User: What surface does this nanobody cover on the STAS domain-containing protein from Nocardia?

Target: MQGPRRKGLDGMGQQWSGFEIATEARDTAVVVTAAGEVDMVTAVRLREALDAAQRTSGIPTVLDLSRIDFFDSSGLEVLVDLHHRARLRVVASAAVRRPLGVTGLDRVLDVYDDLAAALAG

Starting nanobody: QVQLVESGGGLVQAGGSLRLSCVVSGSMSRNPIRGWYRQAPGKQRELVAAINSSGVPAYVDSVKGRFTISKDNAKKTVYLQMNSLKPEDTADYFCNLFLLPPDGLFVWGQGTQVTVSS

In silico complex, binder last:
């Protein structure tokens, strides 16, 4: 039985299994939150959510990846693309910080320890 | 076996330009994100610029507007055009390929020295 319980959110209210993504518009930012694993398949959904969030003009986009357990080069592709369009603030788990640190992309992206820090900008 | 060979470095006066090249030798079936790095004497190697598989670039703030990363897939080459060079750009320059766990970075090449004099 597909229950009414939500495992995650997006701006459309859709439910996902294994990989969760949700979008929340706040007064000062659009927050995109993802949980689970970012790989070649799920990176597509991450990109779509960020594309939509960045269309909200006049406020920054914050990407909360604090609950991501796995993050490969397909995730890095997305971060480079979306950051190029407009600066992206990223909250990173250990699984995300490691590839950012190894590649040095943590010196290009705006990476934060937690959501409160990213919102304060 | 994949190897990275950097070239194009040299001695240049401040305000000058250099074009670095990085040729990937050997067989590679993937189109990874590529990066240019630099290491000044006594300092850690740092990313300067990256270019993703779609050709989208990323730069550290200190080089934005002065450096341009590009690639030529047919020649298996990534370039770094460096304009308006400053003495603080003096370093060994290296390229690499972004492979993360299960990927990683490849073995570093010898690099190419850039020296910018006043």

Reply: It covers two mostly helical stretches of the target. One, S73 to H84, mixes hydrophobic L76 and V80 with acidic E77 and D81 and follows a loop bearing F70 and D72. The other, P99 to V108, is largely nonpolar. The nanobody meets them with all three CDR loops and its framework residues Y37 and L47, numbered sequentially along the chain. All structures and outcomes here come from computation, with no affinity measured.

User: The first trial puts N52Y in CDR2 and L100Y in CDR3. What happens?

Reply: Computed binding drops sharply. The binder's N52 originally hydrogen bonds to the target's E77 and D81, while its L100 rests against target D72, S73, L76 and P99. The variant cannot be placed reliably, so its contacts are unknown. Two bulky rings may crowd the interface.

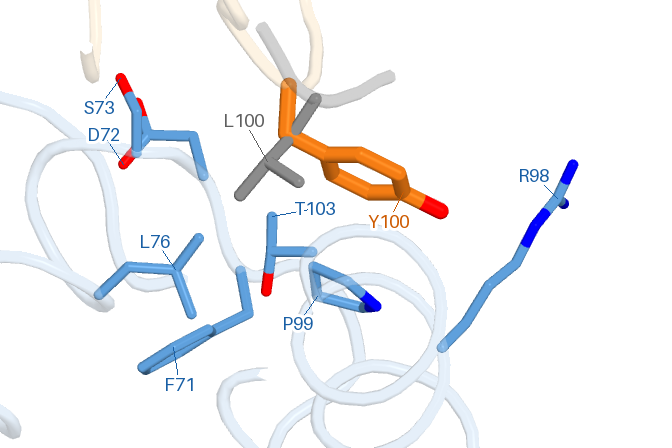
The binder's L100Y near target D72, S73, L76 and P99, with the old side chain gray, the new one orange and target residues blue. These views use one predicted model apiece and draw its polar contacts as dashes; the text counts only contacts that most of the models share.

User: What about S53R and S54D in CDR2, with L100F?

Reply: This is expected to be a much weaker binder than the start. Position 53 keeps its backbone hydrogen bond to the target's E77 but loses the serine's side-chain bond. The new aspartate sits near target D81, where like charges probably repel. The phenylalanine trades target S73 and L76 for V102 and T103. Any of these could contribute.

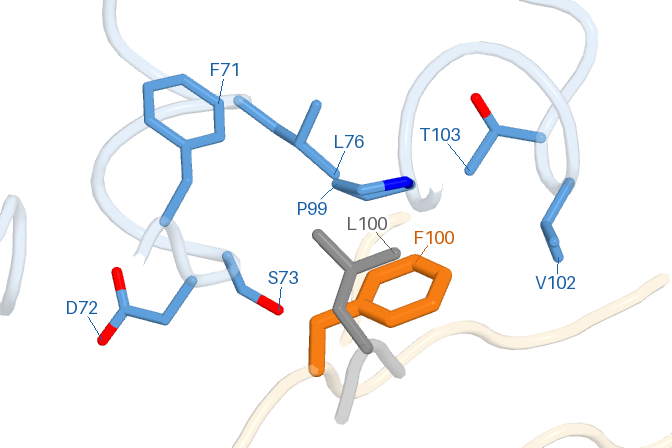
L100F among target D72, S73, L76, P99, V102 and T103.

User: And N52Y with V56T and F98G?

Reply: They are expected to hurt badly. In the starting design, the binder's V56 lies against target V80, D81 and H84, and its F98 covers target T103 and L105. No dependable arrangement emerges for the variant. Glycine removes a whole hydrophobic ring and threonine adds polarity, so N52Y need not be the only cause.

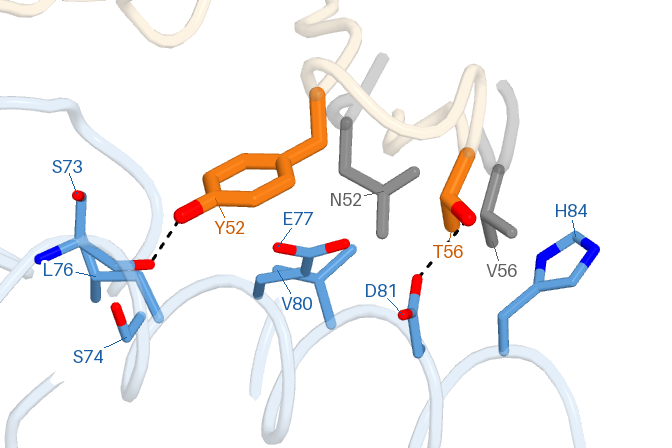
N52Y and V56T beside target E77, V80, D81 and H84.

User: How do S54R and the CDR3 mutation D103N fare?

Reply: Computed binding is essentially unchanged, so the start remains the best design so far. The binder's S54 only grazes target E77. Arginine forms a salt bridge with target D81 but also approaches target R47, and the attraction and repulsion may cancel. Binder position 103 makes no lasting contact either way.

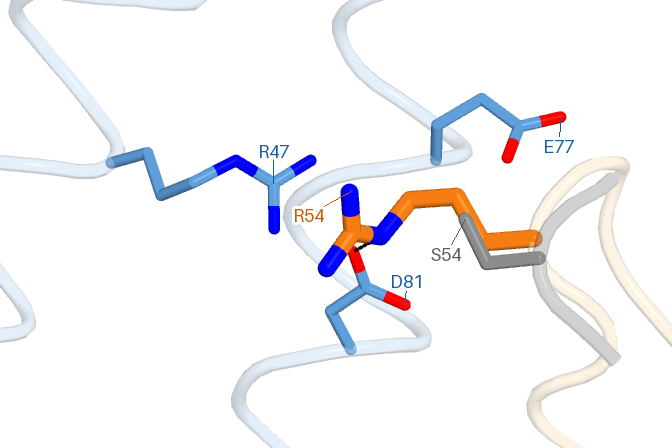
S54R with target R47, E77 and D81.

User: Suppose CDR2 takes S53D, P57L and Y59H.

Reply: Computed binding goes down steeply. Beforehand, the binder's S53 hydrogen bonds to target E77, P57 touches target H84, and Y59 skims target V108. The variant's position is too uncertain to give new contacts. An aspartate facing a glutamate could be repelled, and losing proline could loosen the loop.

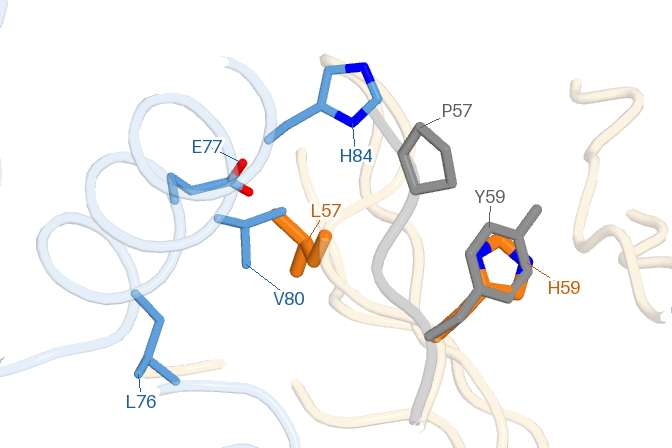
P57L and Y59H overlaid on the earlier design's pose, near target V80 and H84.

User: What do R30Q in CDR1, S53G and Y59M do?

Reply: The result is expected to be a far weaker binder. Glycine keeps the backbone bond to target E77 but has no hydroxyl for the side-chain bond, and the binder's I33 also loses touch with E77. Positions 30 and 59 contribute little contact before or after. A poorer hold on that glutamate is a plausible cause, though no mutation is isolated.

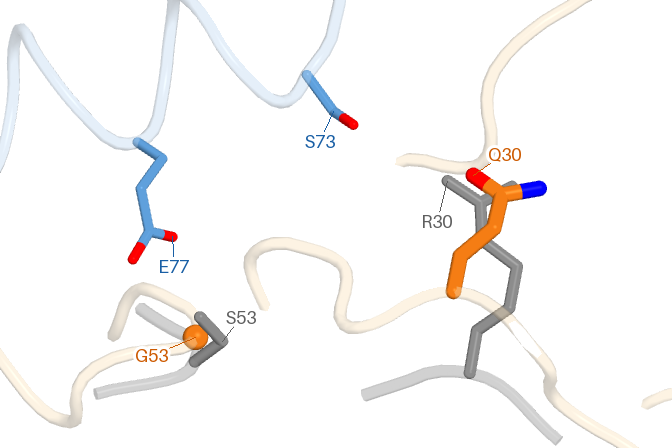
S53G and R30Q near target S73 and E77.

User: Is it any different with I33V in CDR1 and Y59W?

Reply: Here too computed binding falls a long way. Valine touches target L76 and E77 as isoleucine does, and tryptophan, like tyrosine, only brushes target V108. The binder's N52 loses its hydrogen bond to E77, but the contacts hardly explain so large a drop.

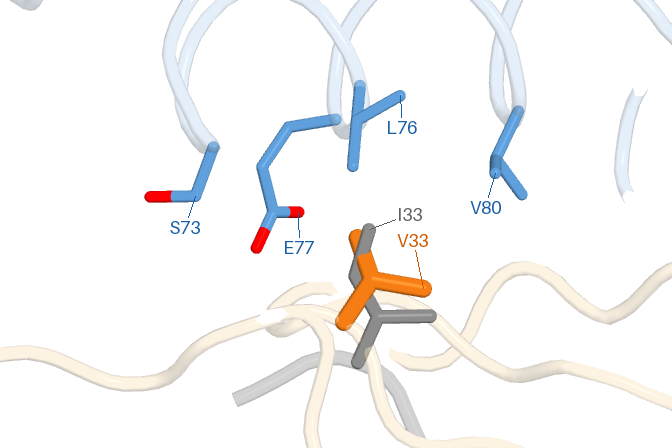
I33V beside target S73, L76, E77 and V80.

User: What if I33Y is paired with F98L?

Reply: The pair is expected to hurt severely. The tyrosine reaches further than isoleucine, adding target V80 and L105 and hydrogen bonding to the backbone of L76 and E77. However, the binder's N52 loses V80, and leucine at 98 keeps target T103 while losing L105. The tyrosine may be displacing its neighbours, so extra contacts need not mean a better fit.

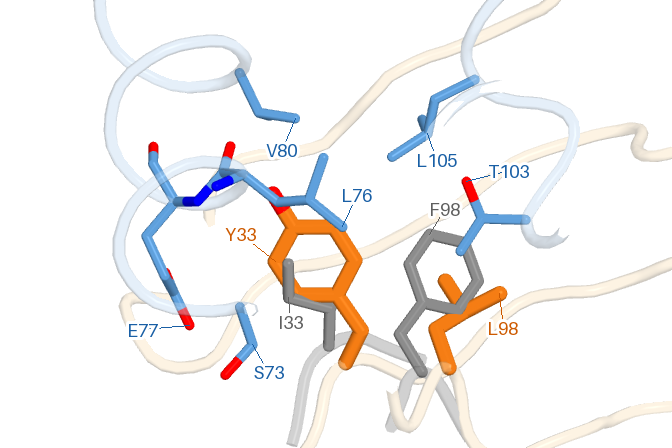
I33Y and F98L against target L76, E77, V80, T103 and L105.

User: How about N52F with P102R in CDR3?

Reply: This is expected to be a stronger binder, and it becomes the best design so far. Phenylalanine gives up the asparagine's hydrogen bonds and lies across target L76, E77 and V80, a patch whose hydrophobic side chains probably suit a nonpolar ring. The similar tyrosine may differ because of its hydroxyl or its accompanying mutations. Arginine reaches target F70, where proline had no lasting contact. The binder's S54 now hydrogen bonds to E77, and its I33 shifts toward target S73. The two mutations share the credit.

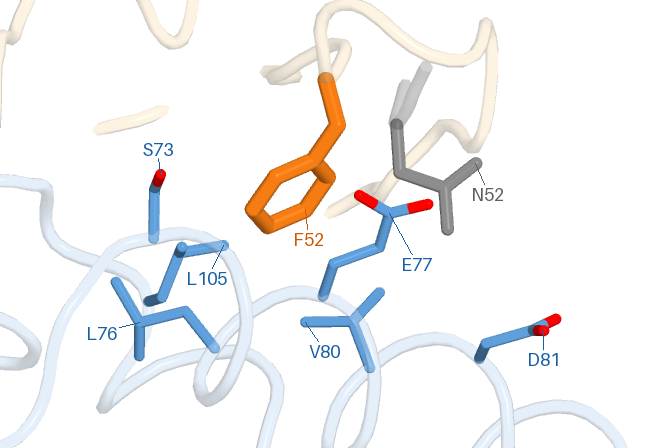
N52F among target L76, E77, V80, D81 and L105.

User: On that design, what do S54D, R102D and F106Y do?

Reply: Computed binding goes down, and they are not kept. Aspartate at 54 replaces a hydrogen bond to target E77 with a likely charge repulsion, echoing its earlier approach to D81. Binder position 102 loses target F70, and tyrosine at 106 only grazes target V102, which phenylalanine sits against.

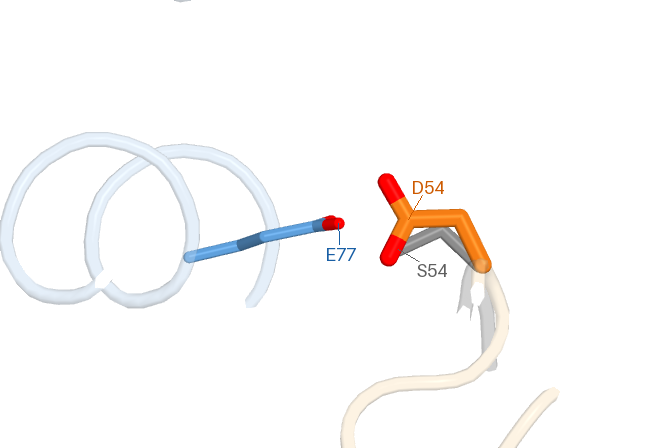
S54D next to target E77.

User: What about F98Y, L99A and L100S, side by side in CDR3?

Reply: Together they are expected to help, giving a new best design so far. The tyrosine keeps target V102 and T103 and adds P99, which the binder's L100 previously covered. Serine at 100 makes little contact, while position 99, previously unengaged, hydrogen bonds through its backbone to target S73. The binder's N31 also bonds to S73, and its R102 forms a salt bridge with target E37. Smaller side chains may let the loop settle closer to the start of the helix.

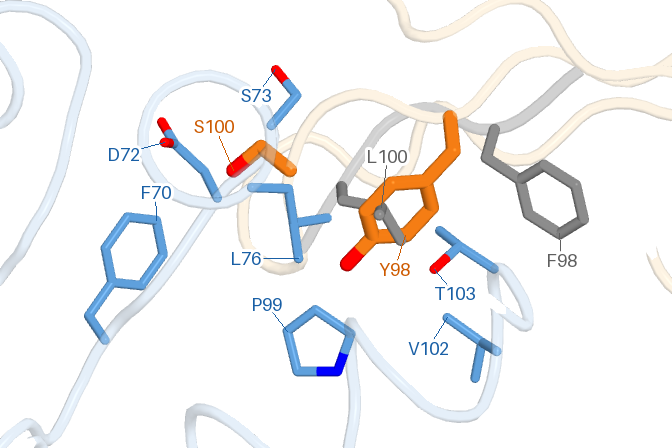
F98Y and L100S near target F70, D72, S73, P99, V102 and T103.

User: With those five mutations in place, what do V56I and Y59F add?

Reply: Computed binding stays about level, so neither is adopted. Isoleucine keeps the valine's contact with target D81 and adds E77, while position 59 still just skims target V108. Extra hydrocarbon against acidic residues probably offers little.

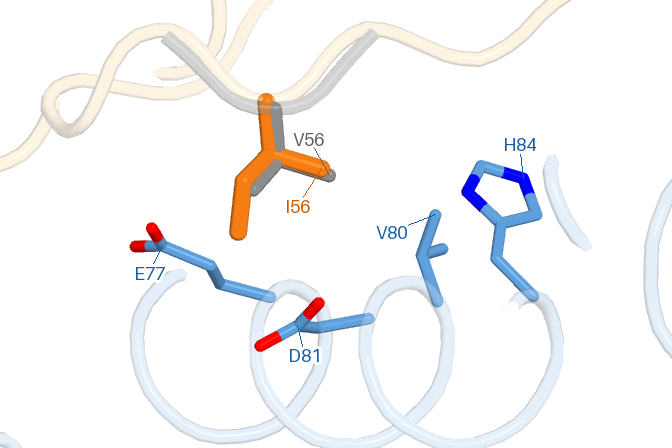
V56I beside target E77, V80, D81 and H84.

User: And V56M with R102P, restoring the proline?

Reply: They are expected to make no real difference, and the best design so far stands. Methionine spreads over target E77, V80 and D81, while proline loses the arginine's contacts with target E37 and F70. The binder's S100 takes over hydrogen bonding to target S73 from A99. Either gains offset losses, or the arginine matters less than its salt bridge suggests.

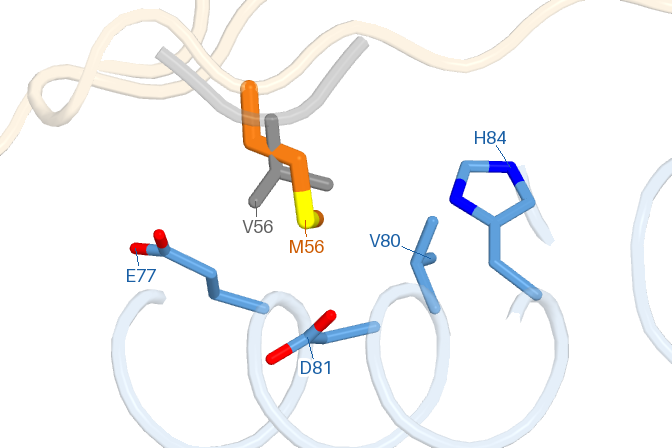
V56M alongside target E77, V80, D81 and H84.

User: How does a trial of V56A, P57I and Y98W turn out?

Reply: Computed binding holds steady, and nothing is carried forward. Alanine loses target D81, but position 57 keeps its hydrogen bond to target H84, which uses the binder's backbone. Tryptophan retains the tyrosine's contacts and extends to target D72, S73 and L76, suggesting room for a larger ring without a clear benefit.

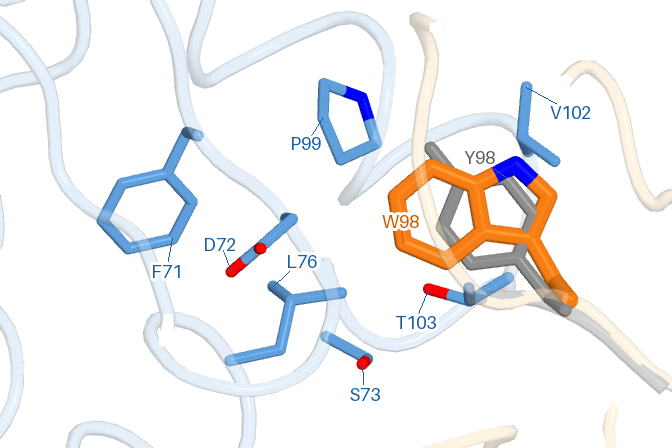
Y98W among target D72, S73, L76, P99, V102 and T103.

User: What happens with N31M in CDR1 and F52L?

Reply: That design is expected to be a weaker binder. Methionine loses the hydrogen bonds that the binder's N31 makes to target S73 and S74. Leucine keeps target E77 and V80 and adds D81, but misses L76 and L105, the hydrophobic residues the ring reaches. A new salt bridge from the binder's R30 to target D72 apparently does not compensate.

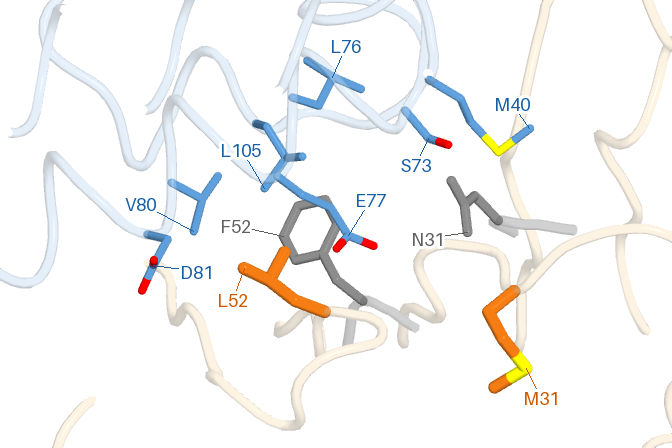
F52L and N31M near target S73, L76, E77, V80, D81 and L105.

User: And N31T with V56A?

Reply: Computed binding declines. Threonine loses the asparagine's bonds to target S73 and S74, and alanine loses target D81. Since V56A also appears in a trial with no net change, suspicion falls on N31T, although the other mutations there could have masked a cost.

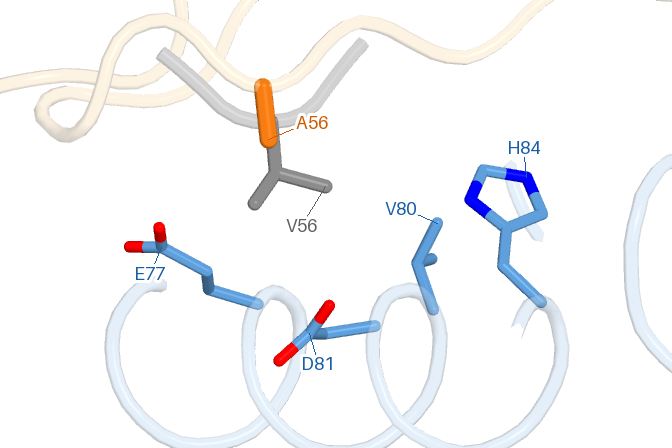
V56A near target E77, V80, D81 and H84.

User: Which design is best overall?

Reply: It is the one carrying N52F, F98Y, L99A, L100S and P102R. It is expected to be a stronger binder than the start, and its interface is predicted with confidence.

Final nanobody: QVQLVESGGGLVQAGGSLRLSCVVSGSMSRNPIRGWYRQAPGKQRELVAAIFSSGVPAYVDSVKGRFTISKDNAKKTVYLQMNSLKPEDTADYFCNLYASPRDGLFVWGQGTQVTVSS

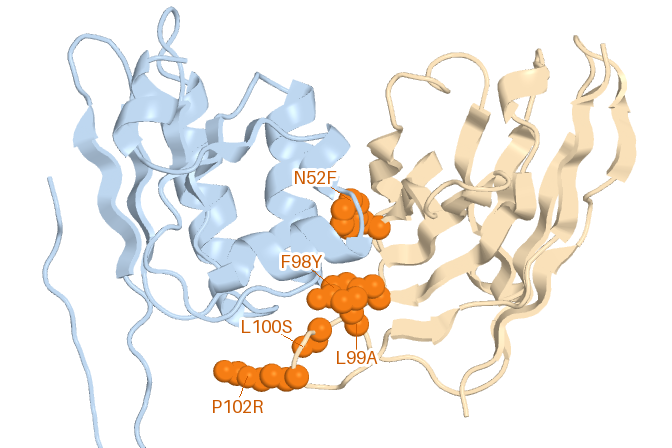
The whole final complex, with the target pale blue, the binder pale orange and side chains that differ from the start as orange spheres.

User: So what does this target want from a binder?

Reply: The predictions favor a nonpolar ring at binder position 52, covering target L76, V80 and L105, with isoleucine beside it at 33. They favor an aromatic at 98 over target P99, V102 and T103, followed by small residues at 99 and 100 that let CDR3 hydrogen bond to target S73. Small polar side chains suit the rim: the binder's N31 for target S73 and S74, and its serines at 53 and 54 near target E77. The binder's Y37, L47 and F106 complete the cover over target V102 to L105.

Binder positions 56 and 102 appear more forgiving. The predictions disfavor aspartate at 53 or 54 near the target's acidic helix face, tyrosine at 52, large rings at 100, and replacing N31 or I33, though each of these is seen only alongside other mutations.